# Mutating a nanobody against ribosomal protein bL12

The target is large ribosomal subunit protein bL12 from the Terrabacteria group, or possibly one domain of it.

Target sequence: MAELEKIMEELSELSVLEAADLVKMLEEKWGVSAAAAPVAVAVAGAATEEAVEEKTEFNVVIKDIGPMKIQVIKAVRQLTSLGLKDAKELAETADSNVLEGVGKTAAEEAKKLLEDAGATVELT

Starting nanobody, numbered sequentially along the chain: QLQLVESGGGLVQAGGSMRLSCAASGTISDYQMGWHRQAPGKQRELVAKIGLGTAYYDDSVKGRFTISRDNTKNTVYLQMNSLKVEDTAVYYCAATDLVADEPAYWGQGTQVTVSS

Folding the sequences together gives this model.
Amino acid sequence: MAELEKIMEELSELSVLEAADLVKMLEEKWGVSAAAAPVAVAVAGAATEEAVEEKTEFNVVIKDIGPMKIQVIKAVRQLTSLGLKDAKELAETADSNVLEGVGKTAAEEAKKLLEDAGATVELT
Amino acid sequence: QLQLVESGGGLVQAGGSMRLSCAASGTISDYQMGWHRQAPGKQRELVAKIGLGTAYYDDSVKGRFTISRDNTKNTVYLQMNSLKVEDTAVYYCAATDLVADEPAYWGQGTQVTVSS
Repeated sequence: MAELEKIMEELSELSVLEAADLVKMLEEKWGVSAAAAPVAVAVAGAATEEAVEEKTEFNVVIKDIGPMKIQVIKAVRQLTSLGLKDAKELAETADSNVLEGVGKTAAEEAKKLLEDAGATVELT
Repeated sequence: QLQLVESGGGLVQAGGSMRLSCAASGTISDYQMGWHRQAPGKQRELVAKIGLGTAYYDDSVKGRFTISRDNTKNTVYLQMNSLKVEDTAVYYCAATDLVADEPAYWGQGTQVTVSS
């Protein structure tokens, strides 16, 4: 699968060496030692160190259910596996965690879904 | 009307693995999707269900079964590992409306038989 995209990469001796110093732009891959997963994202700005190391998991918290309670309850059920009663209790409880420990993209999508339903939401 | 069709069932030896699939005739993103099973002589029971972000598993299958969904293919999967004879049942795919607690749509079921 992935082998073809290296199409553009490293072959052999050439690149391996100078690409090694150019790794940051070539190393779009990962790995651990010679292929430390990180980084070659070069343009992705990513040096490993400012990586999302810090905030890779988010909790999606309802601060206020808002005026459209039924819509928020439906959104909670869409995002979770909760039954109707449990989803209602969760949506109506201030500072409740709808999702815990999810990635940034999933958290933002969940926040948008809940906010579109009328809730006030915070990612923590 | 959403139609659900299960596949992947069959005979497997204890300790084995099997993957069930449930193909939906339409978009499933607006439903909680789930798998239920009914063993001979028993009531149908919930095995697992999944929303967009979280899943639930019955204690008897936790750690052995994994439910997943692919909304782009409108398909739900149940990966069953470390199967036991007690897992023998007809497995049903179900879709539950977000405003109800009972599934609104059921598949026809697929037989899973675990032999010792």

All the structures and outcomes described here are computed from models of the binding interface, and none is measured.

## 1. Q32D

Predicted affinity falls with Q32D, in CDR1. The original glutamine hydrogen-bonds to the backbone of target residues R77, T80 and L82, bonds to the R77 side chain, and rests against R77 and S81. The mutant cannot be placed on the target with confidence. Although aspartate might seem a natural partner for arginine, it is shorter than glutamine and cannot donate side-chain hydrogen bonds, which probably undoes this network. The starting design remains the baseline.

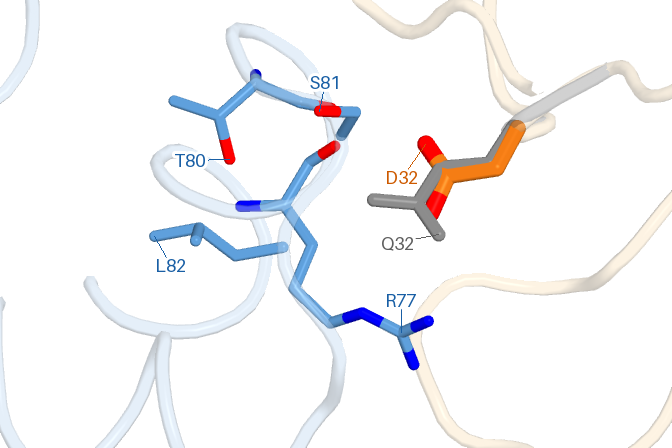
Q32D laid onto the baseline pose, with the old side chain in gray, the new one in orange, and target residues R77, T80, S81 and L82 in blue. Each close-up shows one of several predicted models, with close polar atoms joined by dashes; the description keeps to bonds found in a majority of the models.

## 2. L52R

The CDR2 mutation L52R is predicted to weaken binding, so leucine stays. L52 lies against target Q78, and their backbones share a hydrogen bond. With arginine, no reliable binding pose emerges. A long, positively charged side chain may be a poor match for this spot on the target helix.

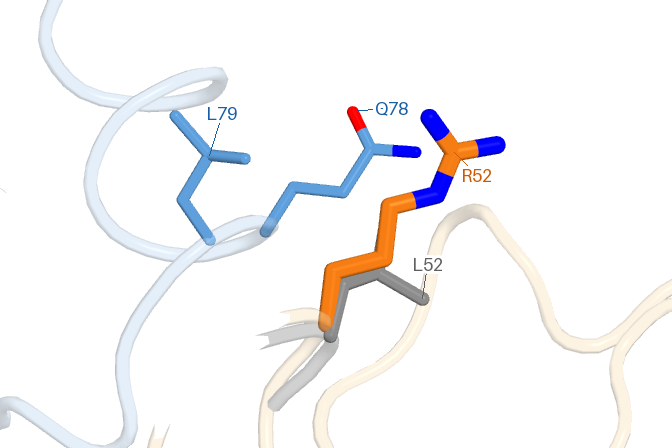
L52R beside target residues Q78 and L79.

## 3. L52K

L52K also ranks worse than the baseline and is dropped. The pose is again uncertain, so the fate of leucine's contacts with target Q78 is unknown. Together, lysine and arginine suggest that the position disfavors long, flexible cations, even with the target's acidic E109 in the neighborhood.

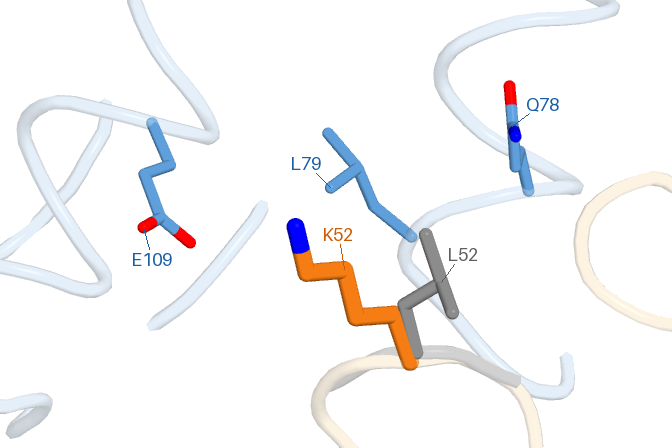
L52K superimposed on the baseline pose, with target residues Q78, L79 and E109.

## 4. K49L

K49L, in CDR2, is predicted to be deleterious. Lysine packs against target S81 and donates a hydrogen bond to its backbone, whereas the mutant has no dependable pose. Leucine offers hydrocarbon for packing but lacks the reach and the polar tip, a plausible reason for the loss. K49 is retained.

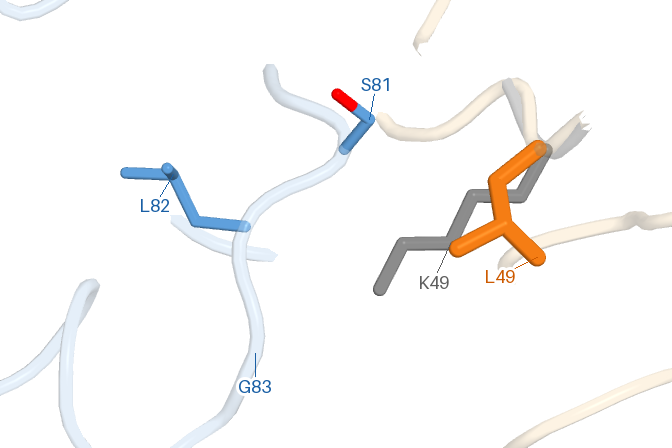
K49L laid onto the baseline pose near target residues S81, L82 and G83.

## 5. A100S

A100S, in CDR3, brings a large predicted gain and becomes the new baseline. Alanine and serine both hydrogen-bond to target R77 through their own backbone, and the only added contact lies elsewhere, with binder L52 now packing against target L79. The small hydroxyl may favor a better loop conformation or seating of the nanobody, but the contacts at position 100 do not explain the gain.

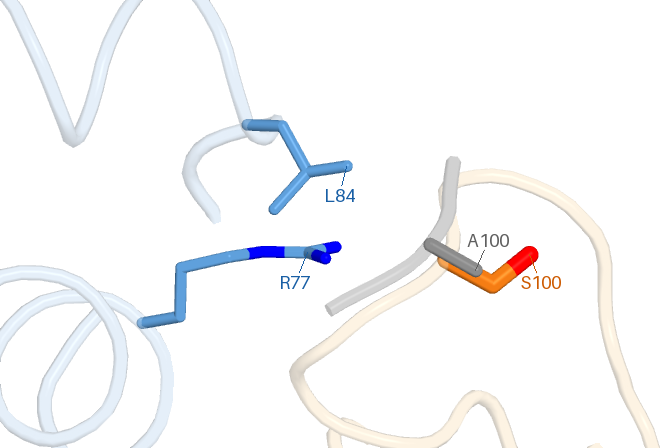
A100S with target residues R77 and L84.

## 6. D101Y

Predicted affinity falls sharply with D101Y, and the mutation is discarded. This CDR3 aspartate forms a salt bridge with target R77, hydrogen-bonds to the backbone of target L84 and packs against that leucine. The tyrosine mutant yields no trustworthy pose. Replacing a compact anion with a bulky neutral ring removes the charge pairing and may also crowd the site.

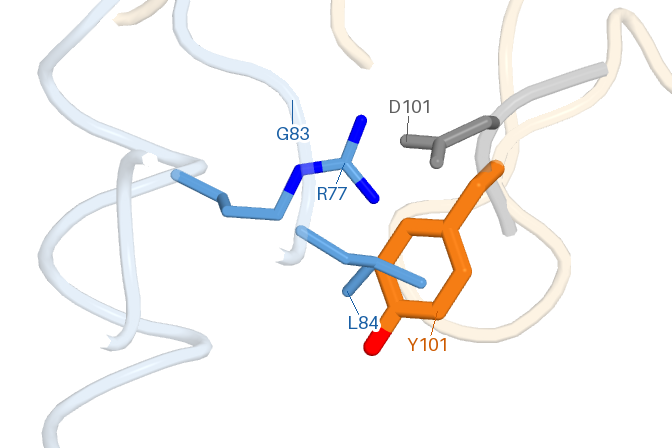
D101Y superimposed on the baseline pose, with target residues R77, G83 and L84.

## 7. S29T

S29T, in CDR1, is predicted to strengthen binding. Before and after the change, the residue hydrogen-bonds to target Q78 through its own backbone, so no new contact accounts for the result. Threonine's extra methyl group restricts local motion and could help hold the loop in a suitable shape. The baseline now carries S29T/A100S.

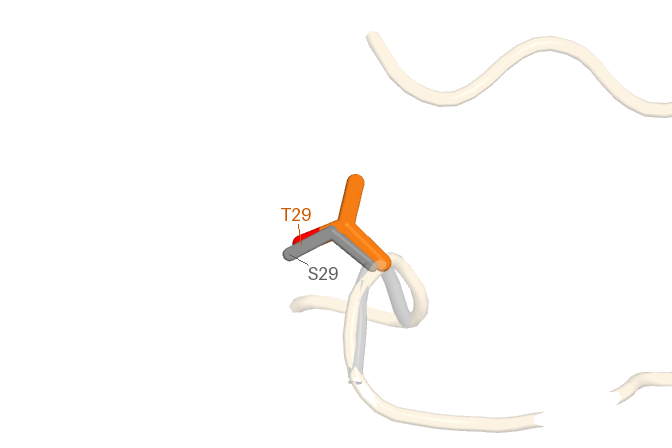
S29T, with no target residue close enough to be drawn.

## 8. T54Q

The CDR2 mutation T54Q gives a predicted loss. Glutamine preserves threonine's backbone-to-backbone hydrogen bond with target L79 and its packing against target T80, but the bond to the backbone of target S81 disappears. Threonine probably holds its hydroxyl at a distance that the longer amide cannot match, and it remains in the baseline.

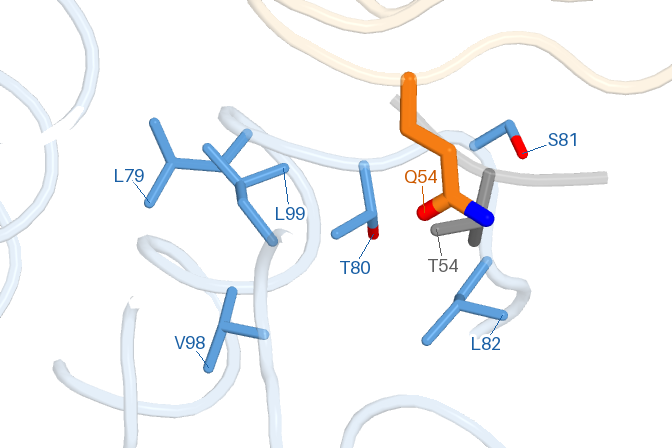
T54Q among target residues L79, T80, S81, L82, V98 and L99.

## 9. D101E

D101E ranks worse than the baseline. Glutamate still packs against target L84 and bonds to its backbone, yet the salt bridge with target R77 is lost. The extra methylene appears to carry the carboxylate out of position, which suggests that this site depends on length as well as charge. Aspartate is kept.

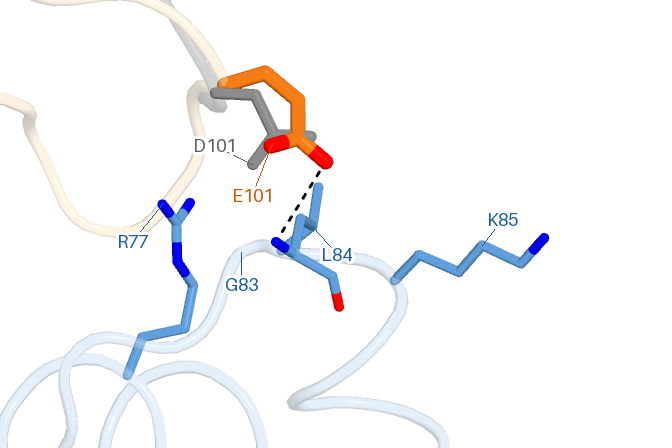
D101E with target residues R77, G83, L84 and K85.

## 10. L52I

L52I is predicted to be strongly deleterious and is not carried forward. Both isomers pack against target Q78 and L79 and keep the backbone hydrogen bond with Q78, so the contacts leave the result unexplained. One possibility is that isoleucine, which branches closer to the main chain, strains this part of CDR2.

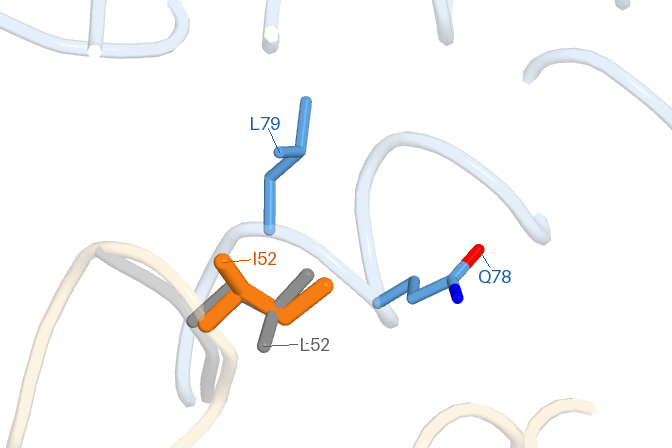
L52I next to target residues Q78 and L79.

## 11. G51Q

A large predicted loss follows G51Q, in CDR2. The glycine only grazes the target stretch from Q78 to S81, but with glutamine the complex can no longer be modelled confidently. Glycine may allow a close approach that leaves no room for a side chain, or adopt backbone angles that other residues resist. The baseline is unchanged.

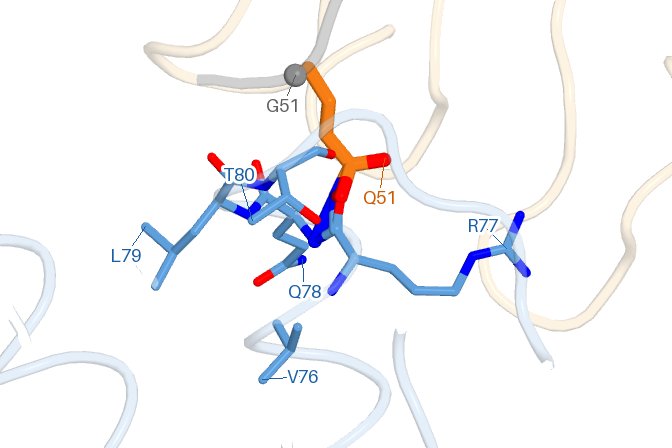
G51Q with target residues V76, R77, Q78, L79 and T80.

## 12. G53I

Predicted affinity rises with G53I, also in CDR2. The backbone hydrogen bond between this position and target L79 survives, and the new side chain packs against target L79 and L99. Isoleucine likely helps by covering a hydrophobic patch, formed by a helix and a strand, that glycine leaves unused. The baseline becomes S29T/G53I/A100S.

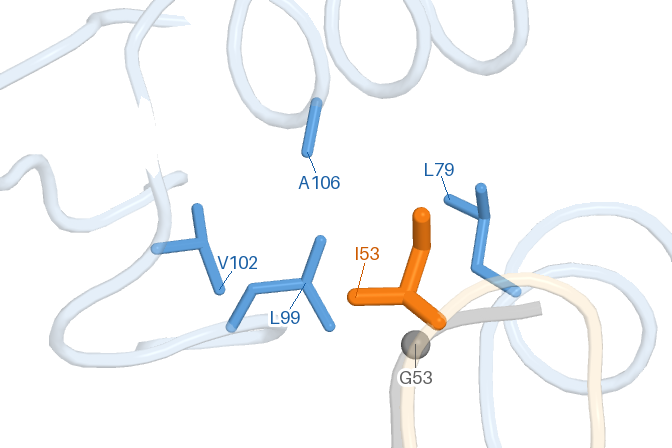
G53I with target residues L79, L99, V102 and A106.

## 13. D30S

D30S, in CDR1, is predicted to be neutral. In the current baseline the aspartate hydrogen-bonds to target Q78, whereas serine makes only marginal contact with it. That bond seems to contribute little, perhaps because water can satisfy the same groups. With no advantage to the mutant, D30 stays.

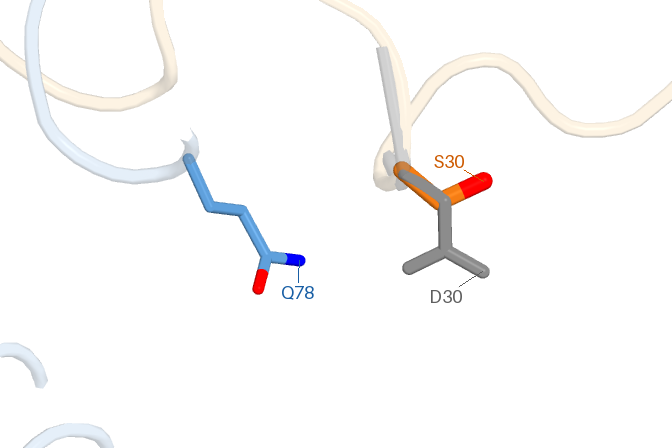
D30S beside target residue Q78.

## 14. Y56R

The CDR2 mutant Y56R ranks about level with the baseline and is not adopted. Tyrosine hardly reaches target S81, while arginine packs against it and hydrogen-bonds to its backbone. However, binder K49 loses its own bond to that backbone. The new interaction apparently replaces an existing one, leaving little net change.

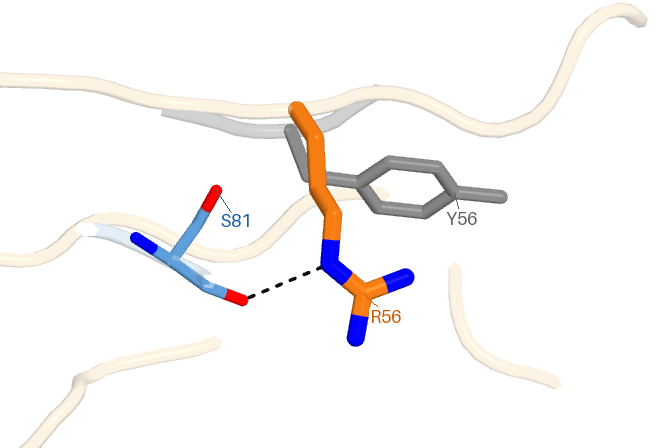
Y56R beside target residue S81.

## 15. Q32P

Q32P is predicted to weaken binding greatly. Proline retains packing against target S81 but loses all of glutamine's contacts with target R77, T80 and L82. Elsewhere in the binder, I53 trades packing on target L79 for A106, T54 loses its bond to target S81, and K49 no longer sits near the like-charged target R77. The missing hydrogen bonds are the likeliest cause, possibly compounded by proline's rigidity. Glutamine is retained.

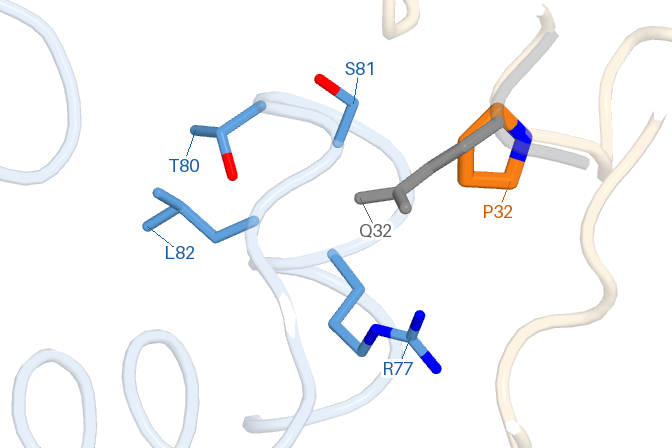
Q32P with target residues R77, T80, S81 and L82.

## 16. Q32L

Q32L likewise ranks far worse, leaving the baseline as it is. Leucine is similar in size to glutamine and still packs against target R77 and S81, but makes none of its hydrogen bonds. Binder D30 loses its bond to target Q78, binder T54 switches a bond from the target backbone at S81 to T80, and binder K49 is no longer close to R77. Filling the space appears insufficient without the amide.

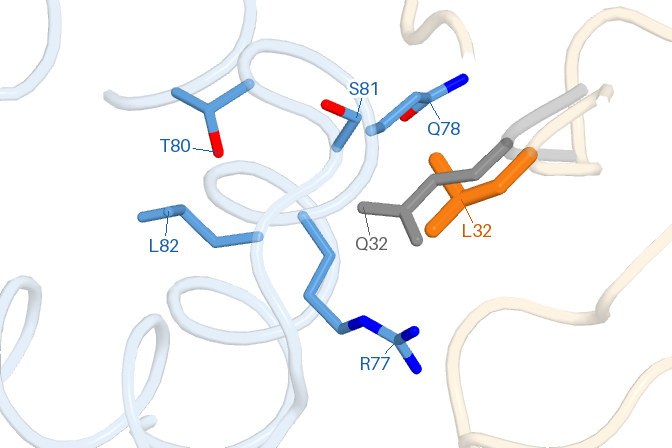
Q32L with target residues R77, Q78, T80, S81 and L82.

## 17. T54V

Predicted affinity falls with T54V, so threonine stays. Valine has nearly the same shape, with a methyl in place of the hydroxyl. It keeps the backbone bond with target L79 and adds packing against target T80, but loses the bond to the target's S81 backbone. Binder G51 gains a backbone bond with T80, and binder K49 is no longer near target R77, yet these changes do not compensate. As with T54Q, the missing hydroxyl is the probable cause.

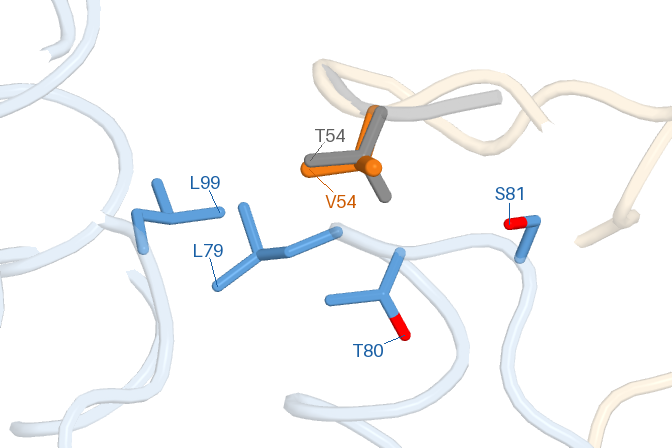
T54V with target residues L79, T80, S81 and L99.

## 18. L52H

L52H leaves predicted affinity essentially unchanged, and the baseline keeps leucine. Histidine preserves the packing and backbone hydrogen bond with target Q78 and adds a backbone bond with target L79. Like leucine, it branches away from the main chain and is usually uncharged, which may explain why it is tolerated where isoleucine, lysine and arginine are not.

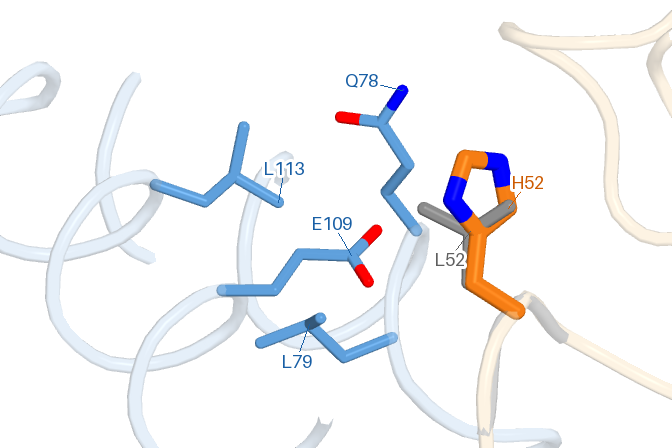
L52H with target residues Q78, L79, E109 and L113.

## 19. G51Q

G51Q, now made on the baseline containing I53, is again predicted to be strongly deleterious. Glycine still only skims target Q78 through S81, and the mutant again has no reliable pose. The added packing nearby does not seem to relieve the need for a tiny or flexible residue, so G51 remains.

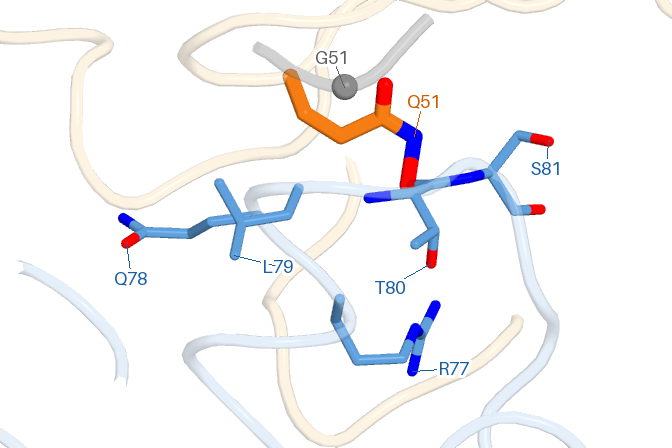
G51Q with target residues R77, Q78, L79, T80 and S81.

## The final design and what the predictions favor

The best design is S29T/G53I/A100S, with a large predicted gain in affinity over the starting nanobody.

Final sequence: QLQLVESGGGLVQAGGSMRLSCAASGTITDYQMGWHRQAPGKQRELVAKIGLITAYYDDSVKGRFTISRDNTKNTVYLQMNSLKVEDTAVYYCAATDLVSDEPAYWGQGTQVTVSS

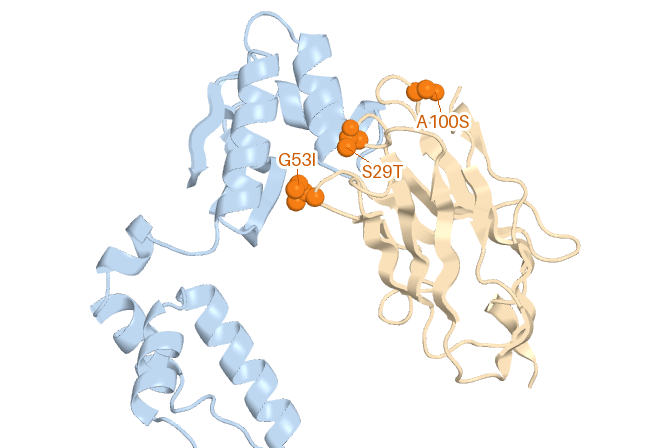
The whole final complex, with the target in pale blue, the binder in pale orange and the side chains changed by S29T/G53I/A100S as orange spheres.

The predictions favor a binder that matches the target's R77 and the backbone from there to L84 with precisely placed polar groups. On the nanobody, these are the amide of Q32, the short carboxylate of D101, the hydroxyl of T54 and the long amine-tipped side chain of K49. Binder L98 and V99 add packing on the target helix around K74, although no mutant tests them.

Around this core, the models prefer isoleucine at binder position 53, against target L79 and L99. They also prefer serine at 100 and threonine at 29, possibly for their effects on loop shape. Position 52 accepts leucine or histidine, and positions 30 and 56 tolerate the substitutions tried.

The predictions disfavor glutamine in place of G51, long cations or isoleucine at 52, and replacements that remove or displace the core polar groups. Even substitutions as conservative as D101E and T54V are predicted to weaken binding, so length and hydrogen-bonding ability both appear to need preserving.